Antibody Fv variants against a lactococcin 972 family bacteriocin

Target, a lactococcin 972 family bacteriocin from Lactobacillus: MKKSKKLIASLTATCAAVMLSTSPVLAATVYEHGGVWNYGVGKKYVWSYYSHHRLTHKSSVEGKYYSSSGWVSPGTEARASAEKAQHGNKSYFDVE

Starting Fv: VH: QVQLQQWGAGLLKPSETLSLTCAVYGGSISYYFWSWIRQPPGKGLEWIGEIYYDGTTEYNPSLKSRVTMSVDTSKNQFSLKVSSVTAADTAVYFCARLSFSTLALGVWGKGTTVTVSS VL: QSVLTQPPSASGTPGQRVSISCSGSSSNIGSAAVWWYQQLPGTAPKLLIFDNNQRPSGVPDRFSGSKSGTSASLAISGLRSEDEADYYCAAWDKSVEATVFGTGTKVTVL

Computed backbone of the complex, before any changes:
Amino acid sequence: MKKSKKLIASLTATCAAVMLSTSPVLAATVYEHGGVWNYGVGKKYVWSYYSHHRLTHKSSVEGKYYSSSGWVSPGTEARASAEKAQHGNKSYFDVE
Amino acid sequence: QVQLQQWGAGLLKPSETLSLTCAVYGGSISYYFWSWIRQPPGKGLEWIGEIYYDGTTEYNPSLKSRVTMSVDTSKNQFSLKVSSVTAADTAVYFCARLSFSTLALGVWGKGTTVTVSS
Amino acid sequence: QSVLTQPPSASGTPGQRVSISCSGSSSNIGSAAVWWYQQLPGTAPKLLIFDNNQRPSGVPDRFSGSKSGTSASLAISGLRSEDEADYYCAAWDKSVEATVFGTGTKVTVL
Repeated sequence: MKKSKKLIASLTATCAAVMLSTSPVLAATVYEHGGVWNYGVGKKYVWSYYSHHRLTHKSSVEGKYYSSSGWVSPGTEARASAEKAQHGNKSYFDVE
Repeated sequence: QVQLQQWGAGLLKPSETLSLTCAVYGGSISYYFWSWIRQPPGKGLEWIGEIYYDGTTEYNPSLKSRVTMSVDTSKNQFSLKVSSVTAADTAVYFCARLSFSTLALGVWGKGTTVTVSS
Repeated sequence: QSVLTQPPSASGTPGQRVSISCSGSSSNIGSAAVWWYQQLPGTAPKLLIFDNNQRPSGVPDRFSGSKSGTSASLAISGLRSEDEADYYCAAWDKSVEATVFGTGTKVTVL
């Protein structure tokens, strides 16, 4: 089961990136919920970097394991990464 | 390279409405936050507010009751209105773009001097 | 309106180091990142430092920023005549729900 899917976080702020289990690289930078979200999957890692200039925020990923930045202050980039799983990698962000 | 060009009436009487426009060249207005900042003569900077290209706004609460911002994506422009001006609104007004790599005001217009006379 | 406090002026001779303090509170510098802007005479501000201590591309490494508690500092090492400008700190203030700027520091090169 190999689907590309993007899940956009809302008020409680859960978001998933497009996942390509056989693709070597996917990376994107988008504006979401007032912040800047850089996410992707490379040869070895899945990542989620999220920044917001006004609200406390967080990034997280699911790869071979779950990884989270924890809650990060406005103006600082929240960063999470994990080793890539063969498929089902996900990138998330949250805003307070 | 993105550049901002701004214009509007520079001399106002008390109670009039200040109206300024900022045009975006070398880039798109879509998918960015756009800000207005002012600087009274010989004084520091004051954040007025910001507008996302979809029209969503965040205003400085100290000015919110008198401020309206708008965006016109078809013209690649955004604008500021400040109603009921007084001498305290005399300032240089700047438009700016929030740069996503720094989350800071990375691109600025050259400023428009607005004077409120008596 | 909340504001960040800076010394009104600072000066040095070419080659010296000048430091500019920025004093805030728990609602701004204590809870958000600090930006620094340089404003040359008659021009718009220019971003100098973001995220407390990061330099954008094109800003020389003689400019550095730091933050501790509710205060921040900008340092200019190897002072040059072109550094004569006004300098402003900035941060989001969650209590007033606005970006707040410092009072500004005029740097003079003697």

The structures are computed, so every effect on binding is a prediction rather than a measurement.

The first candidate adds H:G106A/L:D51E to the starting Fv, our initial template (H: and L: mark the heavy and light chains, each numbered sequentially; unprefixed residues are the target's). H:Gly106 in CDR-H3 has no stable target contact, while L:Asp51 in CDR-L2 hydrogen-bonds to Thr76 and rests against it. In the model, the pair seems to hurt binding. No reliable complex emerges, and neither substitution can be blamed alone.

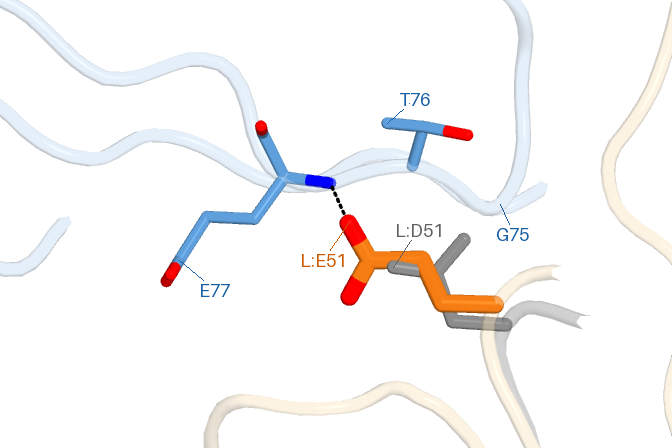
L:D51E beside Gly75, Thr76 and Glu77, with the old side chain gray, the new one orange and target residues blue. Here and below, any dashes link polar atoms that lie close in one sampled model; only those that persist from model to model count as bonds in the text.

H:L98V shortens a CDR-H3 leucine that lies against His53. Adding it to the template is expected to weaken binding. The variant's placement is uncertain, but valine may be too short to reach the histidine ring.

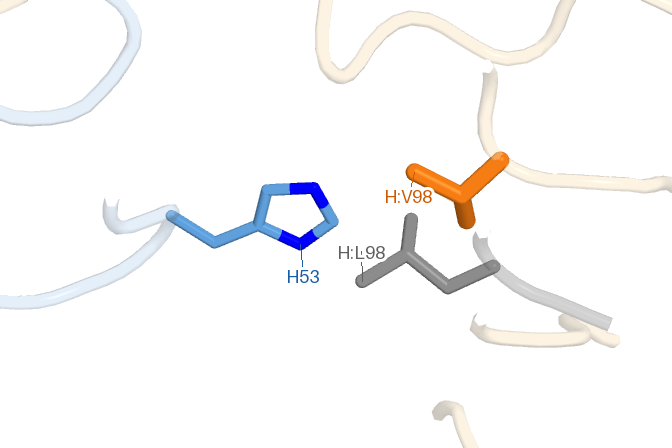
H:L98V beside His53.

L:W92Y changes a CDR-L3 tryptophan that lies along Arg54 and hydrogen-bonds to its backbone. Given this substitution, the Fv is predicted to bind worse. Its contacts cannot be assigned with confidence; plausibly, tyrosine cannot match the indole's combination of broad face and well-placed donor.

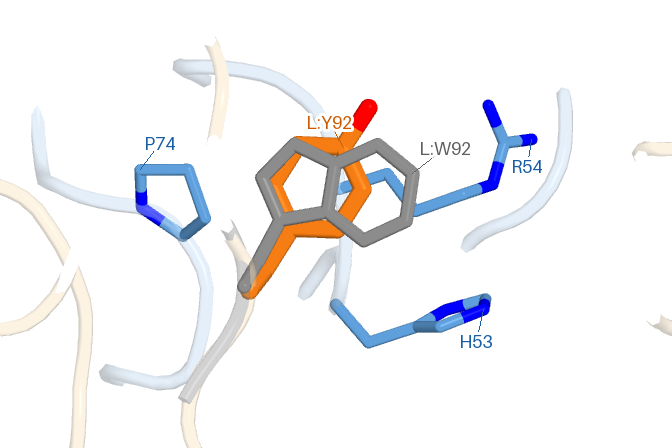
L:W92Y laid onto the template's pose, with His53, Arg54 and Pro74.

H:Y32F removes the hydroxyl from a CDR-H1 tyrosine touching the target's Tyr31. Modeling suggests roughly unchanged binding, and the template stays. H:Phe32 has no persistent target contact, so the original contact probably contributes little.

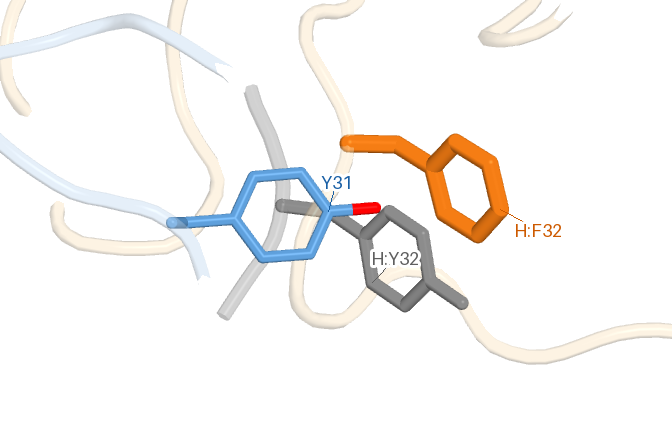
H:Y32F near the target's Tyr31.

H:E58Q neutralizes a CDR-H2 glutamate that forms a salt bridge with Arg54. Incorporating it is predicted to boost affinity, and this candidate becomes the template. H:Gln58 hydrogen-bonds to the same arginine. Since H:Glu50 already pairs with Arg54, an amide may keep a useful contact without crowding two negative charges together.

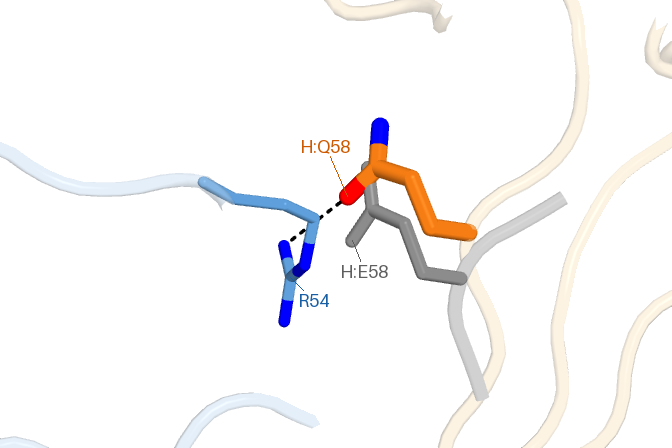
H:E58Q beside Arg54.

L:D51R replaces the aspartate bonded to Thr76 with a long, positive side chain. The modeled variant seems to bind less strongly than the template. It has no dependable pose, so the effects of size and charge remain unresolved.

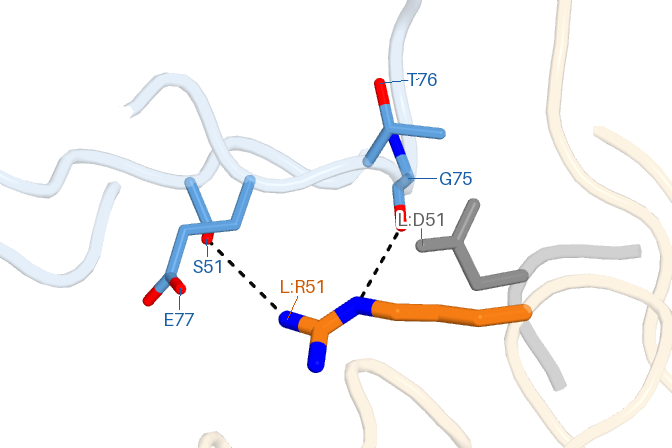
L:D51R with Ser51, Gly75, Thr76 and Glu77.

H:Y32M/H:F33Y alters neighbors in CDR-H1. In this template H:Tyr32 has no lasting target contact, while H:Phe33 rests against Gly34 and His53. The pair seems to help predicted binding greatly, and both substitutions are carried forward. H:Tyr33 keeps the ring contacts and adds a hydrogen bond to the Gly34 backbone, while H:Phe100 gains contact with Gly35. H:Met32 has no steady partner, making the new hydroxyl the likelier cause, although it is not tested alone.

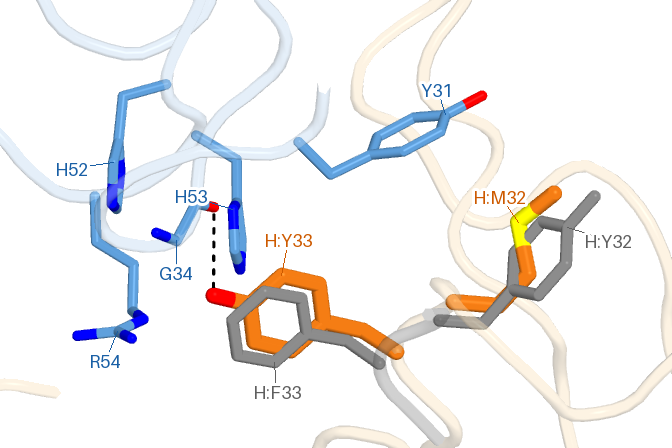
H:Y32M/H:F33Y with the target's Tyr31, Gly34 and His53.

H:Y33F/L:D51Q removes the hydroxyl bonded to Gly34 and replaces the aspartate bonded to Thr76. Adding the pair should make binding much weaker, by prediction. H:Phe33 retains its packing without the hydrogen bond, and H:Phe100 loses Gly35. L:Gln51 touches Gly75 and Thr76 but now bonds to the Gly75 backbone. Losing either original bond could contribute.

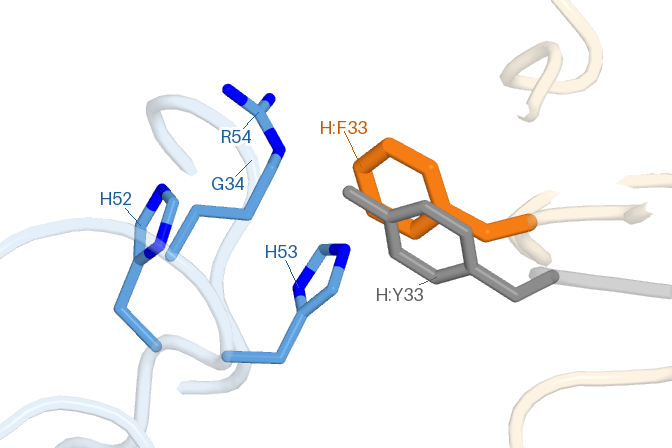
H:Y33F with Gly34, His52, His53 and Arg54.

H:Y33M/H:L103V replaces the tyrosine on Gly34 and His53 and shortens a CDR-H3 leucine touching Ser51, His53 and Gly75. If the Fv receives both, it is expected to bind far worse. The pose shifts: H:Met33 meets the target's Tyr31 instead, and H:Val103 misses Gly75. H:Tyr52, H:Gln58 and L:Trp35 gain contacts, while H:Tyr31, H:Glu50 and H:Phe100 lose some. The new packing apparently cannot replace the old anchors.

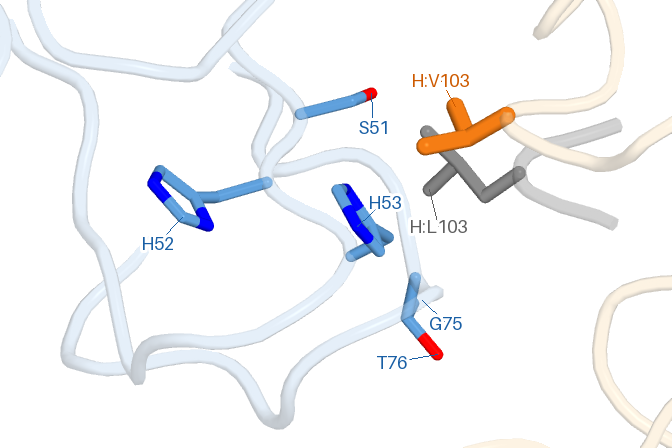
H:L103V from the paired candidate, with Ser51, His53 and Gly75.

H:F100T/L:D51T replaces a CDR-H3 phenylalanine covering Tyr31, Gly35 and Val36, along with the aspartate on Thr76. The calculation suggests much poorer binding. H:Thr100 keeps Tyr31 and Val36 but loses Gly35, and L:Thr51 leaves Thr76 to bond with the Gly75 backbone. Although L:Trp35 now touches Gly75, H:Tyr33 loses its bond to Gly34. Reduced coverage and disturbed hydrogen bonding may both matter.

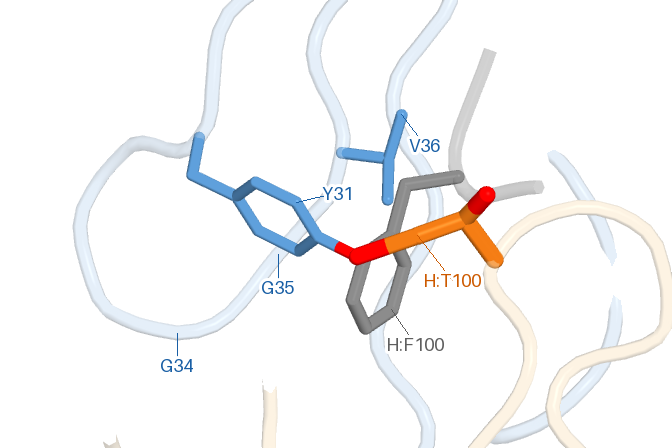
H:F100T with Tyr31, Gly34, Gly35 and Val36.

L:A33L enlarges a CDR-L1 alanine that sits against Gly75 and shares a backbone-to-backbone hydrogen bond with Pro74. Incorporating it is predicted to reduce affinity sharply. No trustworthy pose results, but backbones this close probably leave no room for leucine.

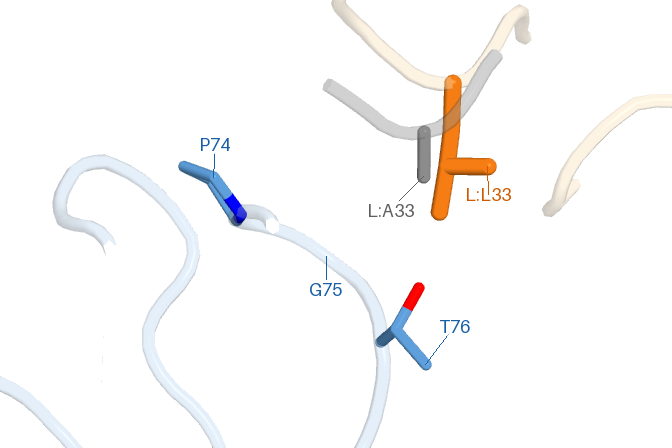
L:A33L beside Pro74, Gly75 and Thr76.

H:L103V now appears alone, shortening the leucine that spans Ser51, His53 and Gly75. In the model, this variant seems to bind less strongly than the template. Valine retains only His53, and H:Phe100 loses Gly35, suggesting that leucine's reach helps seat the loop. The drop is smaller than with H:Y33M/H:L103V, implying that H:Y33M adds its own cost there.

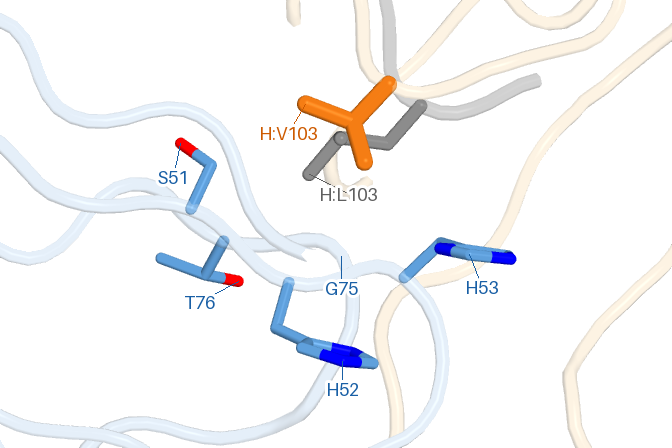
H:L103V alone, with Ser51, His53 and Gly75.

H:Y33L/H:Y52M replaces the tyrosine bonded to Gly34 and a CDR-H2 tyrosine that only grazes the target's Tyr31. The pair seems to hurt predicted binding badly. H:Met52 settles against Tyr31, but H:Leu33 loses Gly34 and merely brushes His53. H:Glu50 also loses its packing with His53, and H:Phe100 with Gly35. The missing ring and hydroxyl of H:Tyr33 are the likelier cause, though the substitutions are not separated.

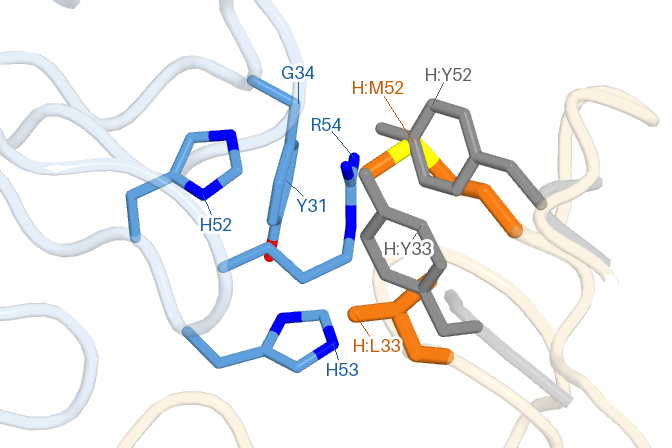
H:Y33L/H:Y52M with Tyr31, Gly34 and His53.

H:F100W enlarges the ring lying over Tyr31, Gly35 and Val36. Adding it is expected to tighten binding, and this candidate becomes the template. H:Trp100 touches the same residues, so new partners do not explain the gain. The broader indole may cover these strands more fully, especially where glycine leaves the backbone exposed.

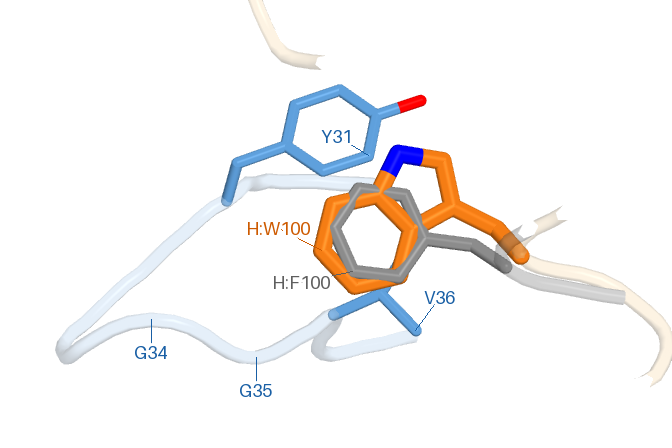
H:F100W with Tyr31, Gly34, Gly35 and Val36.

H:L103N/L:D51Q puts amides in place of the leucine, now touching Ser51 and Gly75, and the aspartate bonded to Thr76. Given both, the Fv is predicted to bind worse. H:Asn103 hydrogen-bonds to Ser51 and touches His53 and Gly75, while L:Gln51 meets Thr76 without bonding. The new bond may not repay the lost one and the cost of burying a polar group.

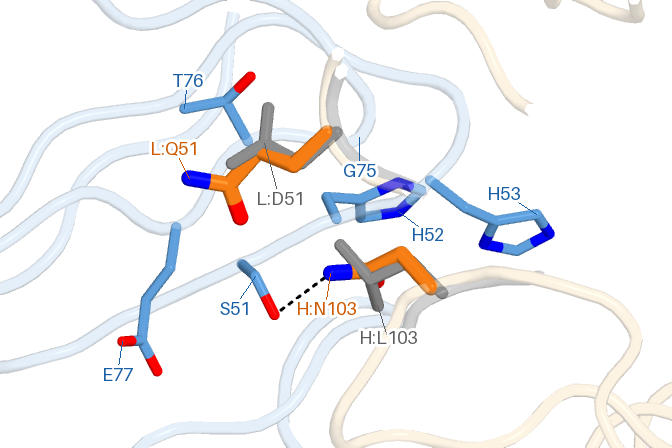
H:L103N/L:D51Q with Ser51, His53, Gly75 and Thr76.

L:W92R replaces the tryptophan that holds Arg54 through packing and a bond to its backbone. Modeling suggests poorer binding. L:Arg92 touches Arg54 and Pro74, but the backbone bond disappears, as does the bond from H:Gln58 to Arg54. As with tyrosine, losing the indole probably matters, and like charges may add repulsion here.

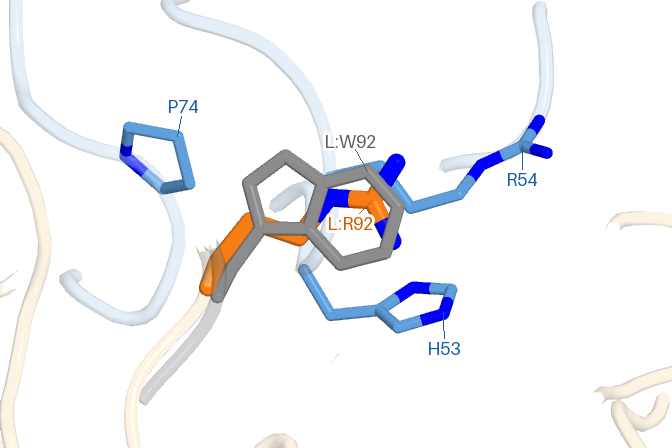
L:W92R with His53, Arg54 and Pro74.

The best design overall carries H:Y32M/H:F33Y/H:E58Q/H:F100W. Its interface is modeled with confidence, and it is predicted to bind far better than the starting Fv.

Final Fv: VH: QVQLQQWGAGLLKPSETLSLTCAVYGGSISYMYWSWIRQPPGKGLEWIGEIYYDGTTQYNPSLKSRVTMSVDTSKNQFSLKVSSVTAADTAVYFCARLSWSTLALGVWGKGTTVTVSS VL: QSVLTQPPSASGTPGQRVSISCSGSSSNIGSAAVWWYQQLPGTAPKLLIFDNNQRPSGVPDRFSGSKSGTSASLAISGLRSEDEADYYCAAWDKSVEATVFGTGTKVTVL

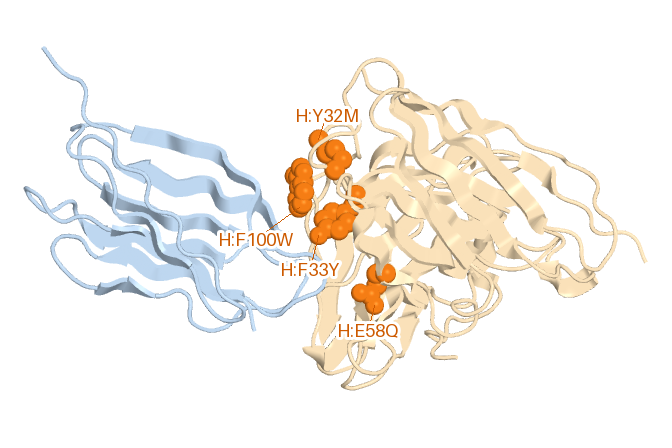
The final complex, with the target pale blue, the binder pale orange and side chains that differ from the start as orange spheres.

Against this target, the predictions favor aromatic side chains over the stretch from Tyr31 to Val36: the broad ring of H:Trp100, and H:Tyr33, which bonds to the Gly34 backbone while touching His53. Around His53 and Ser51 they favor the nonpolar reach of H:Leu98 and H:Leu103. Arg54 is best served by the charge of H:Glu50, the neutral amide of H:Gln58 and the indole of L:Trp92. The loop from Ser73 to Thr76 suits small partners, with backbone hydrogen bonds at L:Ser31 and L:Ala33 and the short L:Asp51 bonded to Thr76. Heavy-chain position 32 appears tolerant.

The predictions argue against bulk at L:Ala33, shortening either leucine, and replacing L:Trp92. Every candidate that gives up L:Asp51, H:Tyr33 or the ring at heavy-chain position 100 also fares worse, although among those substitutions only L:D51R is tested alone.